# Side-chain preferences of a minibinder against an SH3b domain-containing protein

The target is an SH3b domain-containing protein from Bacillota.

Target sequence: MNIVAINMSGKQLPVYDMDLNRIGTIYPYELFGLNYRAGGDGYAFFIVFRNSSGILIRDGMLIEPPAGALENAYKSKYRYGTVTIGGRTYSTFKMKRTENLYSVSGRKIGQVAAGQYVATVDDPSSGDTNPHWLQVYYARGTDGRWDSLAADGASYGFVNIGLEDGSMYNTVSCDGLWV

Starting minibinder sequence: MKDPKFKDKIFIIVIDGDKPAAYVFKKENVKNKDNIEYLAKLLKKYGLPFGVKSAEEFVEKFEIVEIKNGVIIIERK

Predicted complex (target, then binder):
Amino acid sequence: MNIVAINMSGKQLPVYDMDLNRIGTIYPYELFGLNYRAGGDGYAFFIVFRNSSGILIRDGMLIEPPAGALENAYKSKYRYGTVTIGGRTYSTFKMKRTENLYSVSGRKIGQVAAGQYVATVDDPSSGDTNPHWLQVYYARGTDGRWDSLAADGASYGFVNIGLEDGSMYNTVSCDGLWV
Amino acid sequence: MKDPKFKDKIFIIVIDGDKPAAYVFKKENVKNKDNIEYLAKLLKKYGLPFGVKSAEEFVEKFEIVEIKNGVIIIERK
């Protein structure tokens, strides 16, 4: 089960390694990769996330996280703001890191900066076929206007949000929901 | 270092190649930490991992490789 999850619990989530040492934190509204769980009297979940130093951690554990901690990021209305452009409604979220922007032909066409909001479609194929490439239609400029990312015959570009070697990692956050 | 809030818990982590799965139990619900047949039956109550269909198949394919500080590590043979 490989999905992009969002922490909508309102609480900081301690992350542990397999020796149960604290190795990081998932803050409210942060995204992370959710890999595996199994049952028992309680639950532990293996996750992929970036720690406070920016290092990708692939086998962190959330142990019995609170309600709302594991929402599917592309289906959570409170993780993302929304914007209507040209009669179409997009989900918006904030880039945690500056990432390269690519066209549908694979050409680098720019970057989306840390702190910049991007607009994507509701419920992209987030956990199904290609959860690590986000289709982005607009990025919000410093003046608050939404700039089209259309290139190479498509109305969108791509930003990598999780995959370096097939693992999900936390690249974006939903900070400041767009109303 | 084990966080004190987990002192009453036992973690059973099953690893198949690069894929881990974790089971969390109250300590009193795990009667035998070093018997793979017991652990297989225990895990079966909650669903065996990685497509394993029976406790017998689990015992055939997996083995306990480490038991420490409330964590039991089981790996594919």
């Amino acid at each position: 089960m490989n999905i992009v999850a969002i922490n909508m619990s309102g609480k900081q989530l301690p992350v542990y390694d397999m020796d149960l040492n604290r190795i990081g934190t998932i803050y409210p509204y942060e995204l992370f990769g959710l890999n595996y769980r199994a049952g028992g009297d309680g639950y532990a979940f293996f996750i992929v996330f970036r720690n406070s130093s920016g290092i990708l951690i692939r086998d962190g554990m959330l142990i019995e996280p609170p309600a709302g901690a594991l929402e599917n990021a592309y289906k959570s209305k409170y993780r993302y703001g929304t914007v209507t452009i040209g009669g179409r409604t997009y989900s918006t979220f904030k880039m945690k890191r500056t990432e390269n922007l690519y066209s549908v032909s694979g050409r680098k066409i720019g970057q989306v900066a840390a702190g910049q909001y991007v607009a994507t479609v509701d419920d992209p194929s987030s956990g199904d076929t290609n959860p690590h490439w986000l289709q982005v239609y607009y990025a919000r400029g410093t003046d608050g206007r939404w700039d089209s990312l259309a290139a190479d015959g498509a109305s969108y570009g791509f930003v990598n949000i999780g995959l370096e070697d097939g693992s999900m990692y936390n690249t974006v956050s939903c900070d400041g929901l767009w109303v | 270092m084990k966080d004190p809030k987990f002192k009453d818990k036992i973690f059973i982590i099953v690893i198949d190649g690069d894929k881990p799965a974790a089971y969390v139990f109250k300590k009193e619900n795990v009667k035998n930490k070093d018997n793979i047949e017991y652990l297989a039956k225990l895990l079966k109550k909650y669903g065996l991992p990685f497509g394993v269909k029976s406790a017998e198949e689990f015992v055939e394919k997996f083995e306990i490789v480490e038991i420490k500080n409330g964590v039991i590590i089981i790996e594919r043979k």

All structures and binding outcomes described here are computational predictions, not experimental measurements.

## The N-terminal loop and the second strand

For the first mutant, F6->R/F25->Y, predicted binding worsens relative to the starting design, which remains the reference. Binder F6 originally rests against target Y16, L20 and I63, while binder F25, in strand 2, covers target G40 and D41. The mutant cannot be placed reliably on the target. Arginine plausibly suits the hydrophobic patch poorly, but its effect cannot be separated from the tyrosine's.

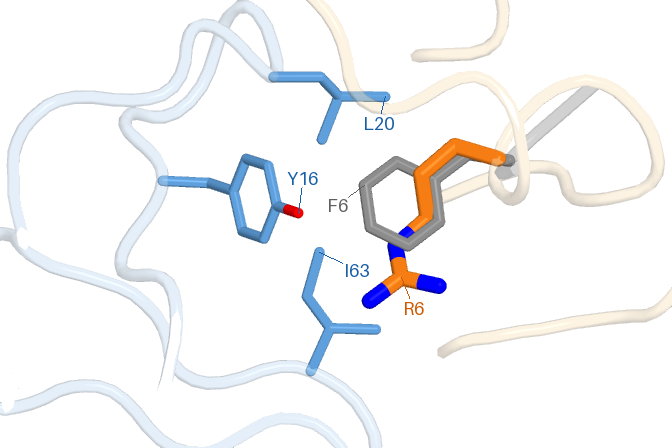
F6->R beside target Y16, L20 and I63, with the old side chain gray, the new one orange and target residues blue. In every panel, a dashed line is a polar contact in that particular model; only those that persist from model to model count as bonds in the text.

Following P20->K, predicted affinity increases, and this mutant becomes the reference. The strand 2 proline touches target M18, Y36 and F46. Lysine gives up Y36, keeps the other two and forms a salt bridge with target D59, while binder A21 picks up Y36. Lysine probably fits because it lays a nonpolar stem across hydrophobic residues and ends in a charge beside an acid.

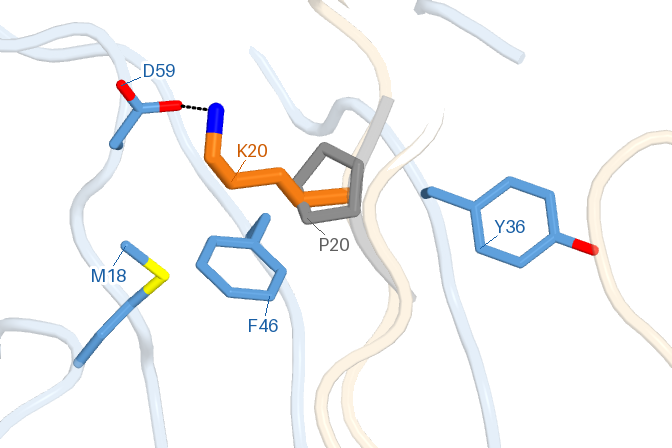
P20->K with target M18, Y36, F46 and D59.

If the binder carries F25->H/V71->L, it is expected to bind less strongly. Histidine retains target G40 but loses D41. In strand 4, valine rests on target L20, whereas leucine only grazes M18 and D19. A backbone hydrogen bond between binder V24 and target G39 also disappears. Either mutation could be responsible.

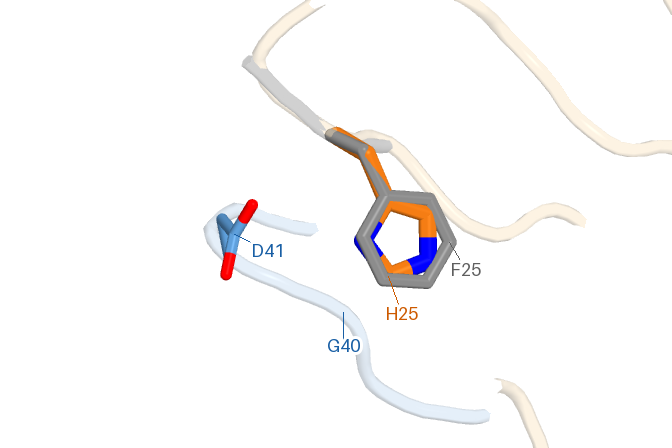
F25->H with target G40 and D41.

The A22->Y mutant is a weaker predicted binder than the reference. Alanine, in strand 2, touches target F46; tyrosine adds target M18 and a backbone hydrogen bond to G39. However, binder I13 and K20 both lose target F46, suggesting that the large ring makes its contacts at its neighbours' expense.

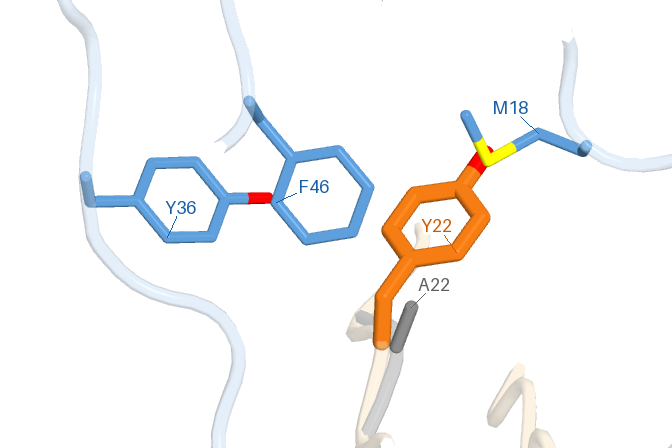
A22->Y with target M18, Y36 and F46, the old binder superimposed on the new pose.

In the calculations, F6->M/N29->Y appears to compromise binding. Both are loop positions. Methionine keeps target I63 but loses Y16 and L20, and tyrosine stays against target D41 without the hydrogen bond that asparagine makes. Poorer hydrophobic coverage and the missing polar interaction may both contribute.

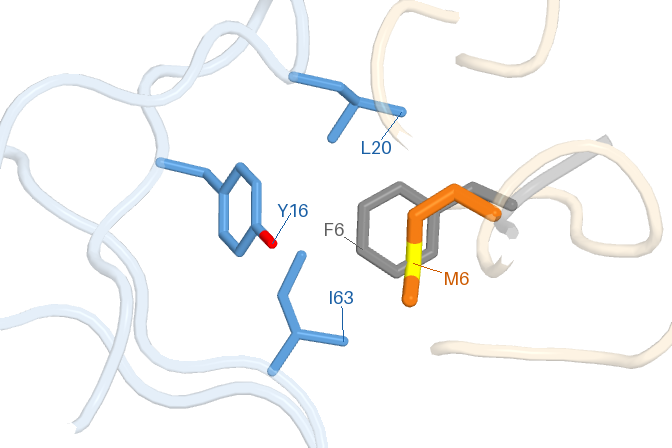
F6->M with target Y16, L20 and I63.

## The first two strands and their surroundings

With A22->L/V24->L, modelled binding improves, and both mutations join K20 in the reference. Binder L22 extends beyond target F46 to A44, F45 and M61, and its backbone bonds to G39. Binder L24 preserves valine's backbone hydrogen bonds to target G39, D41 and G42, and adds Y43 and E64 to its packing against G42 and A44. The leucines seem to fill spare room without disturbing the backbone pairing, although their separate contributions are unresolved.

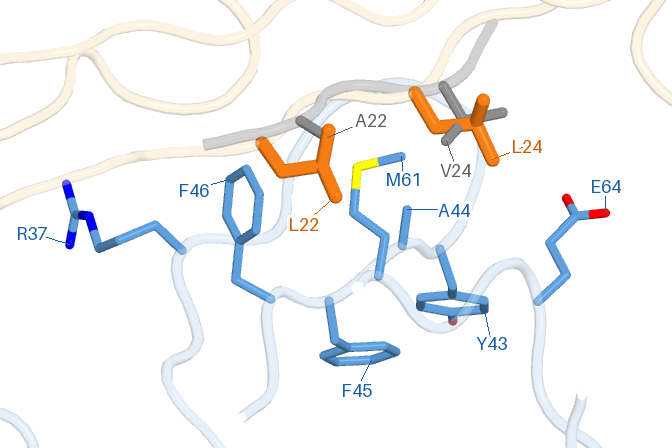
A22->L/V24->L with target R37, Y43, A44, F45, F46, M61 and E64.

Computed affinity decreases following F11->P. In strand 1, phenylalanine spans target L20, M61 and I63, whereas proline reaches only L20. The loss of hydrophobic cover is a likely cause, and proline, which lacks a backbone amide hydrogen, may also unsettle the strand.

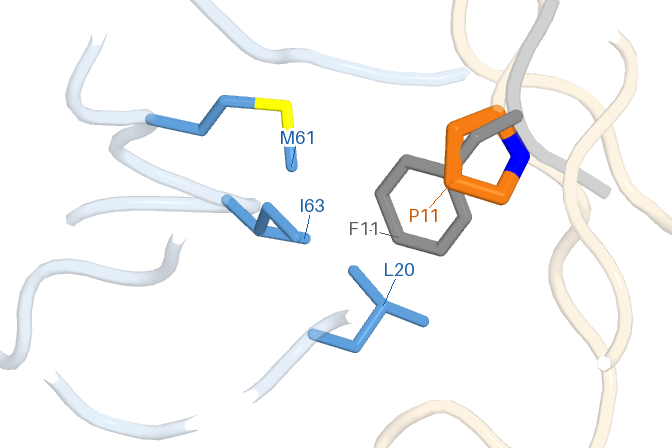
F11->P with target L20, M61 and I63.

A binder given D18->E/F50->I is predicted to hold the target less tightly. Neither acid at binder position 18 makes a lasting contact, and isoleucine loses phenylalanine's marginal contact with target R37. Elsewhere, binder F11 and K26 stop packing against target M61 and D41, respectively. The contacts of the mutated loop residues themselves do not explain the result.

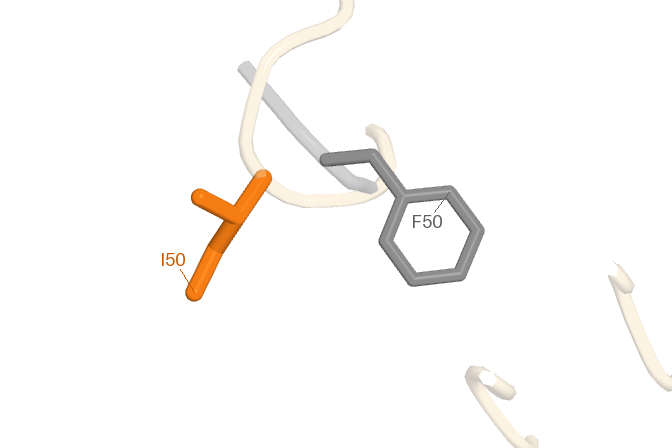
F50->I, with the old binder superimposed on the new pose and no target residue near enough to draw.

The M1->E/V71->I mutant is about equal to the reference in predicted binding and is not carried forward. The binder's first residue trades contact with target L20 for a backbone hydrogen bond to N21. Isoleucine, beta-branched like valine, keeps target L20 and adds D19, consistent with a conservative exchange.

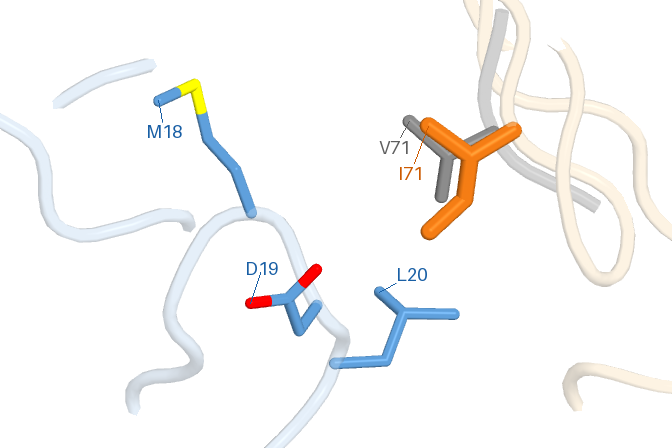
V71->I with target M18, D19 and L20.

## The second strand along the target's glycine-rich loop

According to the model, L24->F appears to compromise binding severely. The backbone hydrogen bonds survive, and the ring still meets target G42, Y43 and A44, exchanging E64 for I63. Further away, binder F6 loses target L20, and binder I13 and K20 lose target F46. The ring may be too bulky to fit without shifting the rest of the interface.

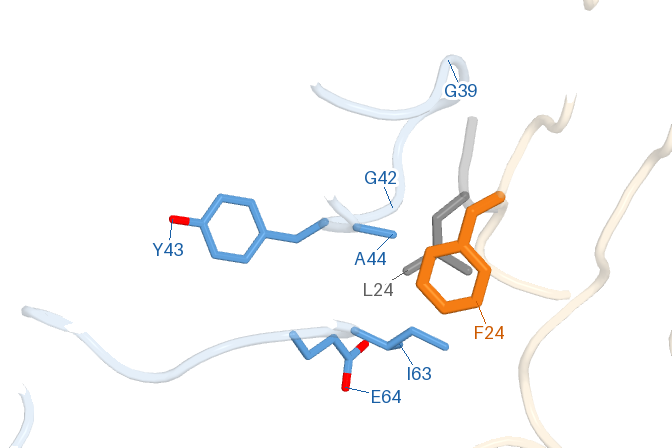
L24->F with target G39, G42, Y43, A44, I63 and E64.

For L24->Q/F25->Y, the computed verdict is worse binding. Glutamine forms hydrogen bonds to target E64 and the Y43 backbone, but loses contact with A44 and the backbone bond to G42. Tyrosine covers target G40 and D41 as phenylalanine does. The new hydrogen bonds may not repay the cost of removing water from an amide, though the tyrosine could also contribute.

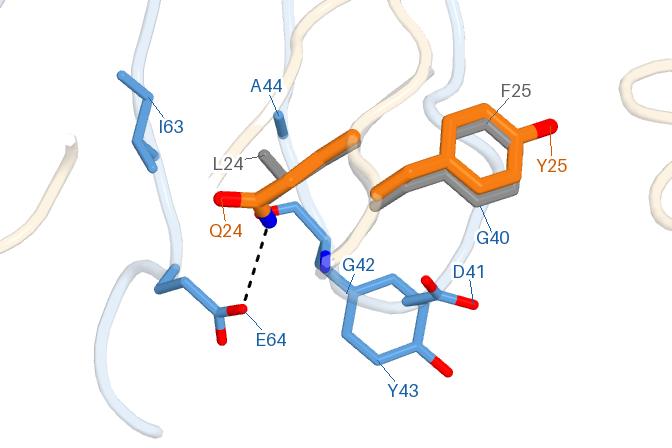
L24->Q/F25->Y with target G40, D41, G42, Y43, A44, I63 and E64.

Predicted affinity falls sharply following F6->L/L22->D. No reliable model of the complex emerges, so the new contacts are unknown. Aspartate brings a charge to the site where leucine meets target A44, F45, F46 and M61, while the other mutation removes the ring lying on target Y16, L20 and I63. Both hydrophobic patches are probably disrupted.

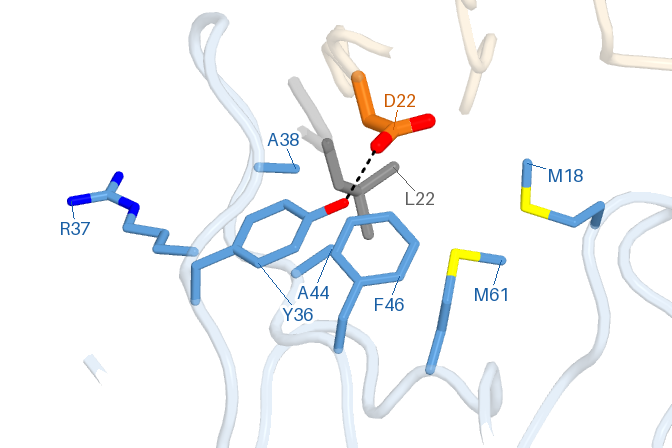
L22->D with target M18, Y36, R37, A38, A44, F46 and M61.

If F25->K is introduced, the binder is expected to bind far less strongly. Lysine forms a salt bridge with target D41 but leaves G40. The salt bridge from binder K9 to target E64 also goes, as does the backbone bond from binder L22 to target G39. A flat ring over the glycine backbone seems to be worth more here than a complementary charge.

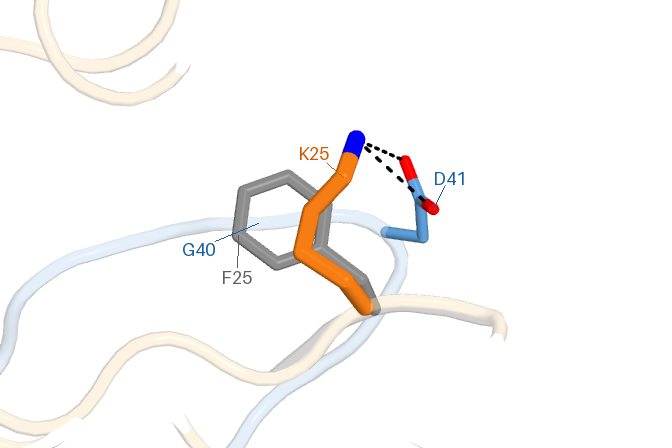
F25->K with target G40 and D41.

## The surface around target F46

The I13->M/F50->W mutant is modelled as a much weaker binder than the reference. In strand 1, isoleucine touches target M18 and F46, while methionine keeps only M18. Binder K20 also loses target F46 and its salt bridge to D59. Tryptophan makes no persistent target contact, so disturbed packing around F46 is a plausible cause, although an effect of tryptophan on the binder's fold cannot be excluded.

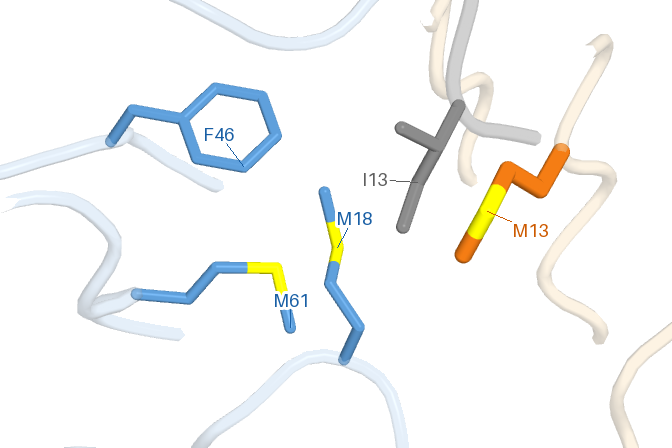
I13->M with target M18, F46 and M61.

In the predictions, D18->E/L22->A appears to weaken binding. Binder position 18 again has no stable partner on the target. Alanine retains target A44 and F46 but loses F45, M61 and the backbone bond to G39. This supports a preference for leucine's reach, though the accompanying mutation prevents a clean attribution.

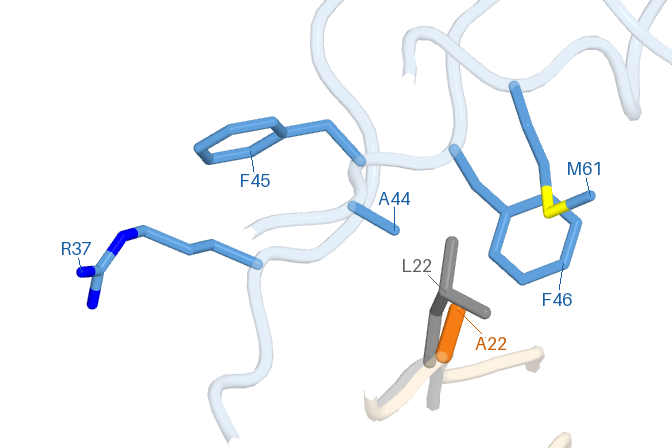
L22->A with target R37, A44, F45, F46 and M61.

With K5->Y/K20->V, predicted binding worsens greatly. Binder K5, in the N-terminal loop, only brushes target P14 and Y16, whereas binder K20 engages target M18, F46 and D59. The mutant has no dependable bound arrangement. Valine cannot form the salt bridge, which is a likely but unisolated cause.

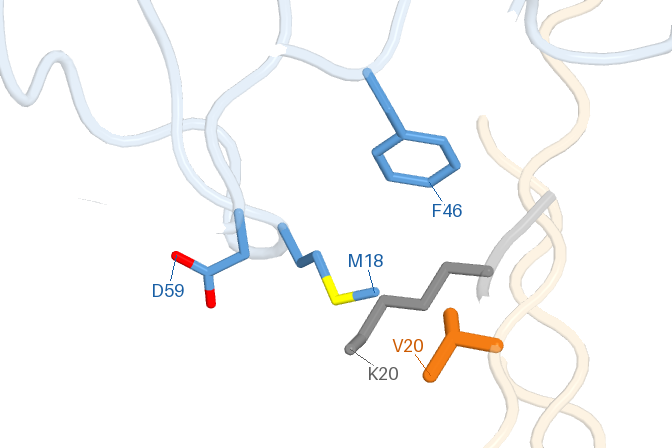
K20->V with target M18, F46 and D59.

Following A21->Y/Y23->F, computed affinity increases, and both strand 2 mutations enter the reference. Binder position 21 shifts its contact from target R37 to A38, and position 23 now covers target A38 as well as G39. Aromatic packing along this loop may outweigh two apparent costs: binder L22 loses its backbone bond to target G39, and binder E66 approaches the similarly charged target D19. Neither mutation is tested alone.

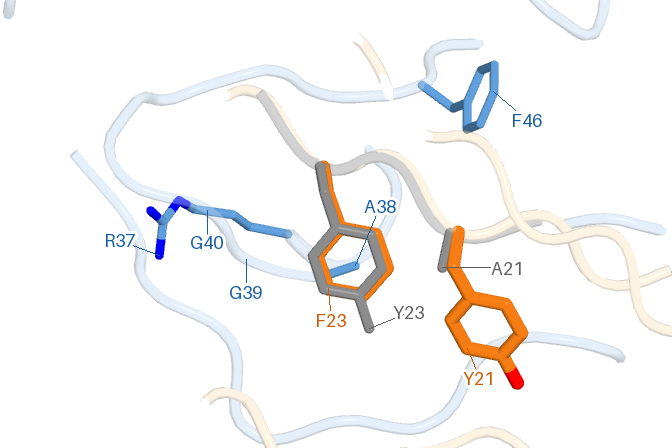
A21->Y/Y23->F with target R37, A38, G39, G40 and F46.

## The interface as a whole

The best design carries P20->K/A21->Y/A22->L/Y23->F/V24->L. Its predicted binding is far better than that of the starting design, and its interface is modelled with confidence.

Final sequence: MKDPKFKDKIFIIVIDGDKKYLFLFKKENVKNKDNIEYLAKLLKKYGLPFGVKSAEEFVEKFEIVEIKNGVIIIERK

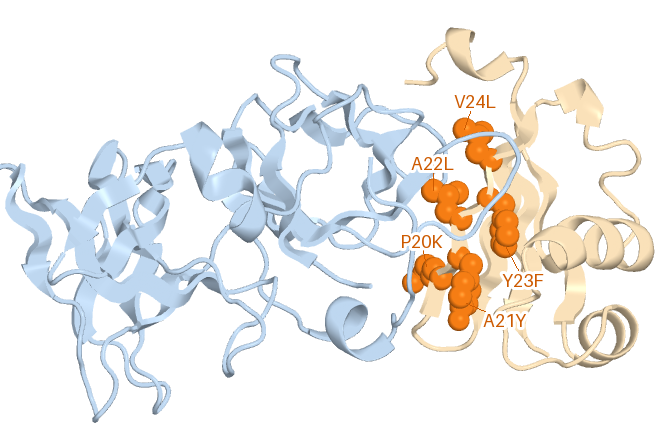
The final complex, with the target pale blue, the binder pale orange and side chains that differ from the start as orange spheres.

The predictions favour a binder whose second strand pairs with the target's glycine-rich loop through the backbone of position 24. Along that strand, they favour lysine at 20 to reach target D59, medium-sized aliphatic residues such as leucine at 22 and 24, and aromatic rings at 21, 23 and 25 over target A38 to D41. Binder F6, F11 and I13 are best retained to cover the hydrophobic surface formed by target Y16, M18, L20, F46, M61 and I63, with binder K9 paired to target E64.

The predictions disfavour tyrosine at binder position 22, phenylalanine at 24, proline at 11 and lysine at 25. Paired mutations argue less directly against aspartate at 22 and glutamine at 24. On this target, a new hydrogen bond or salt bridge appears to be a poor exchange when it disturbs the surrounding packing.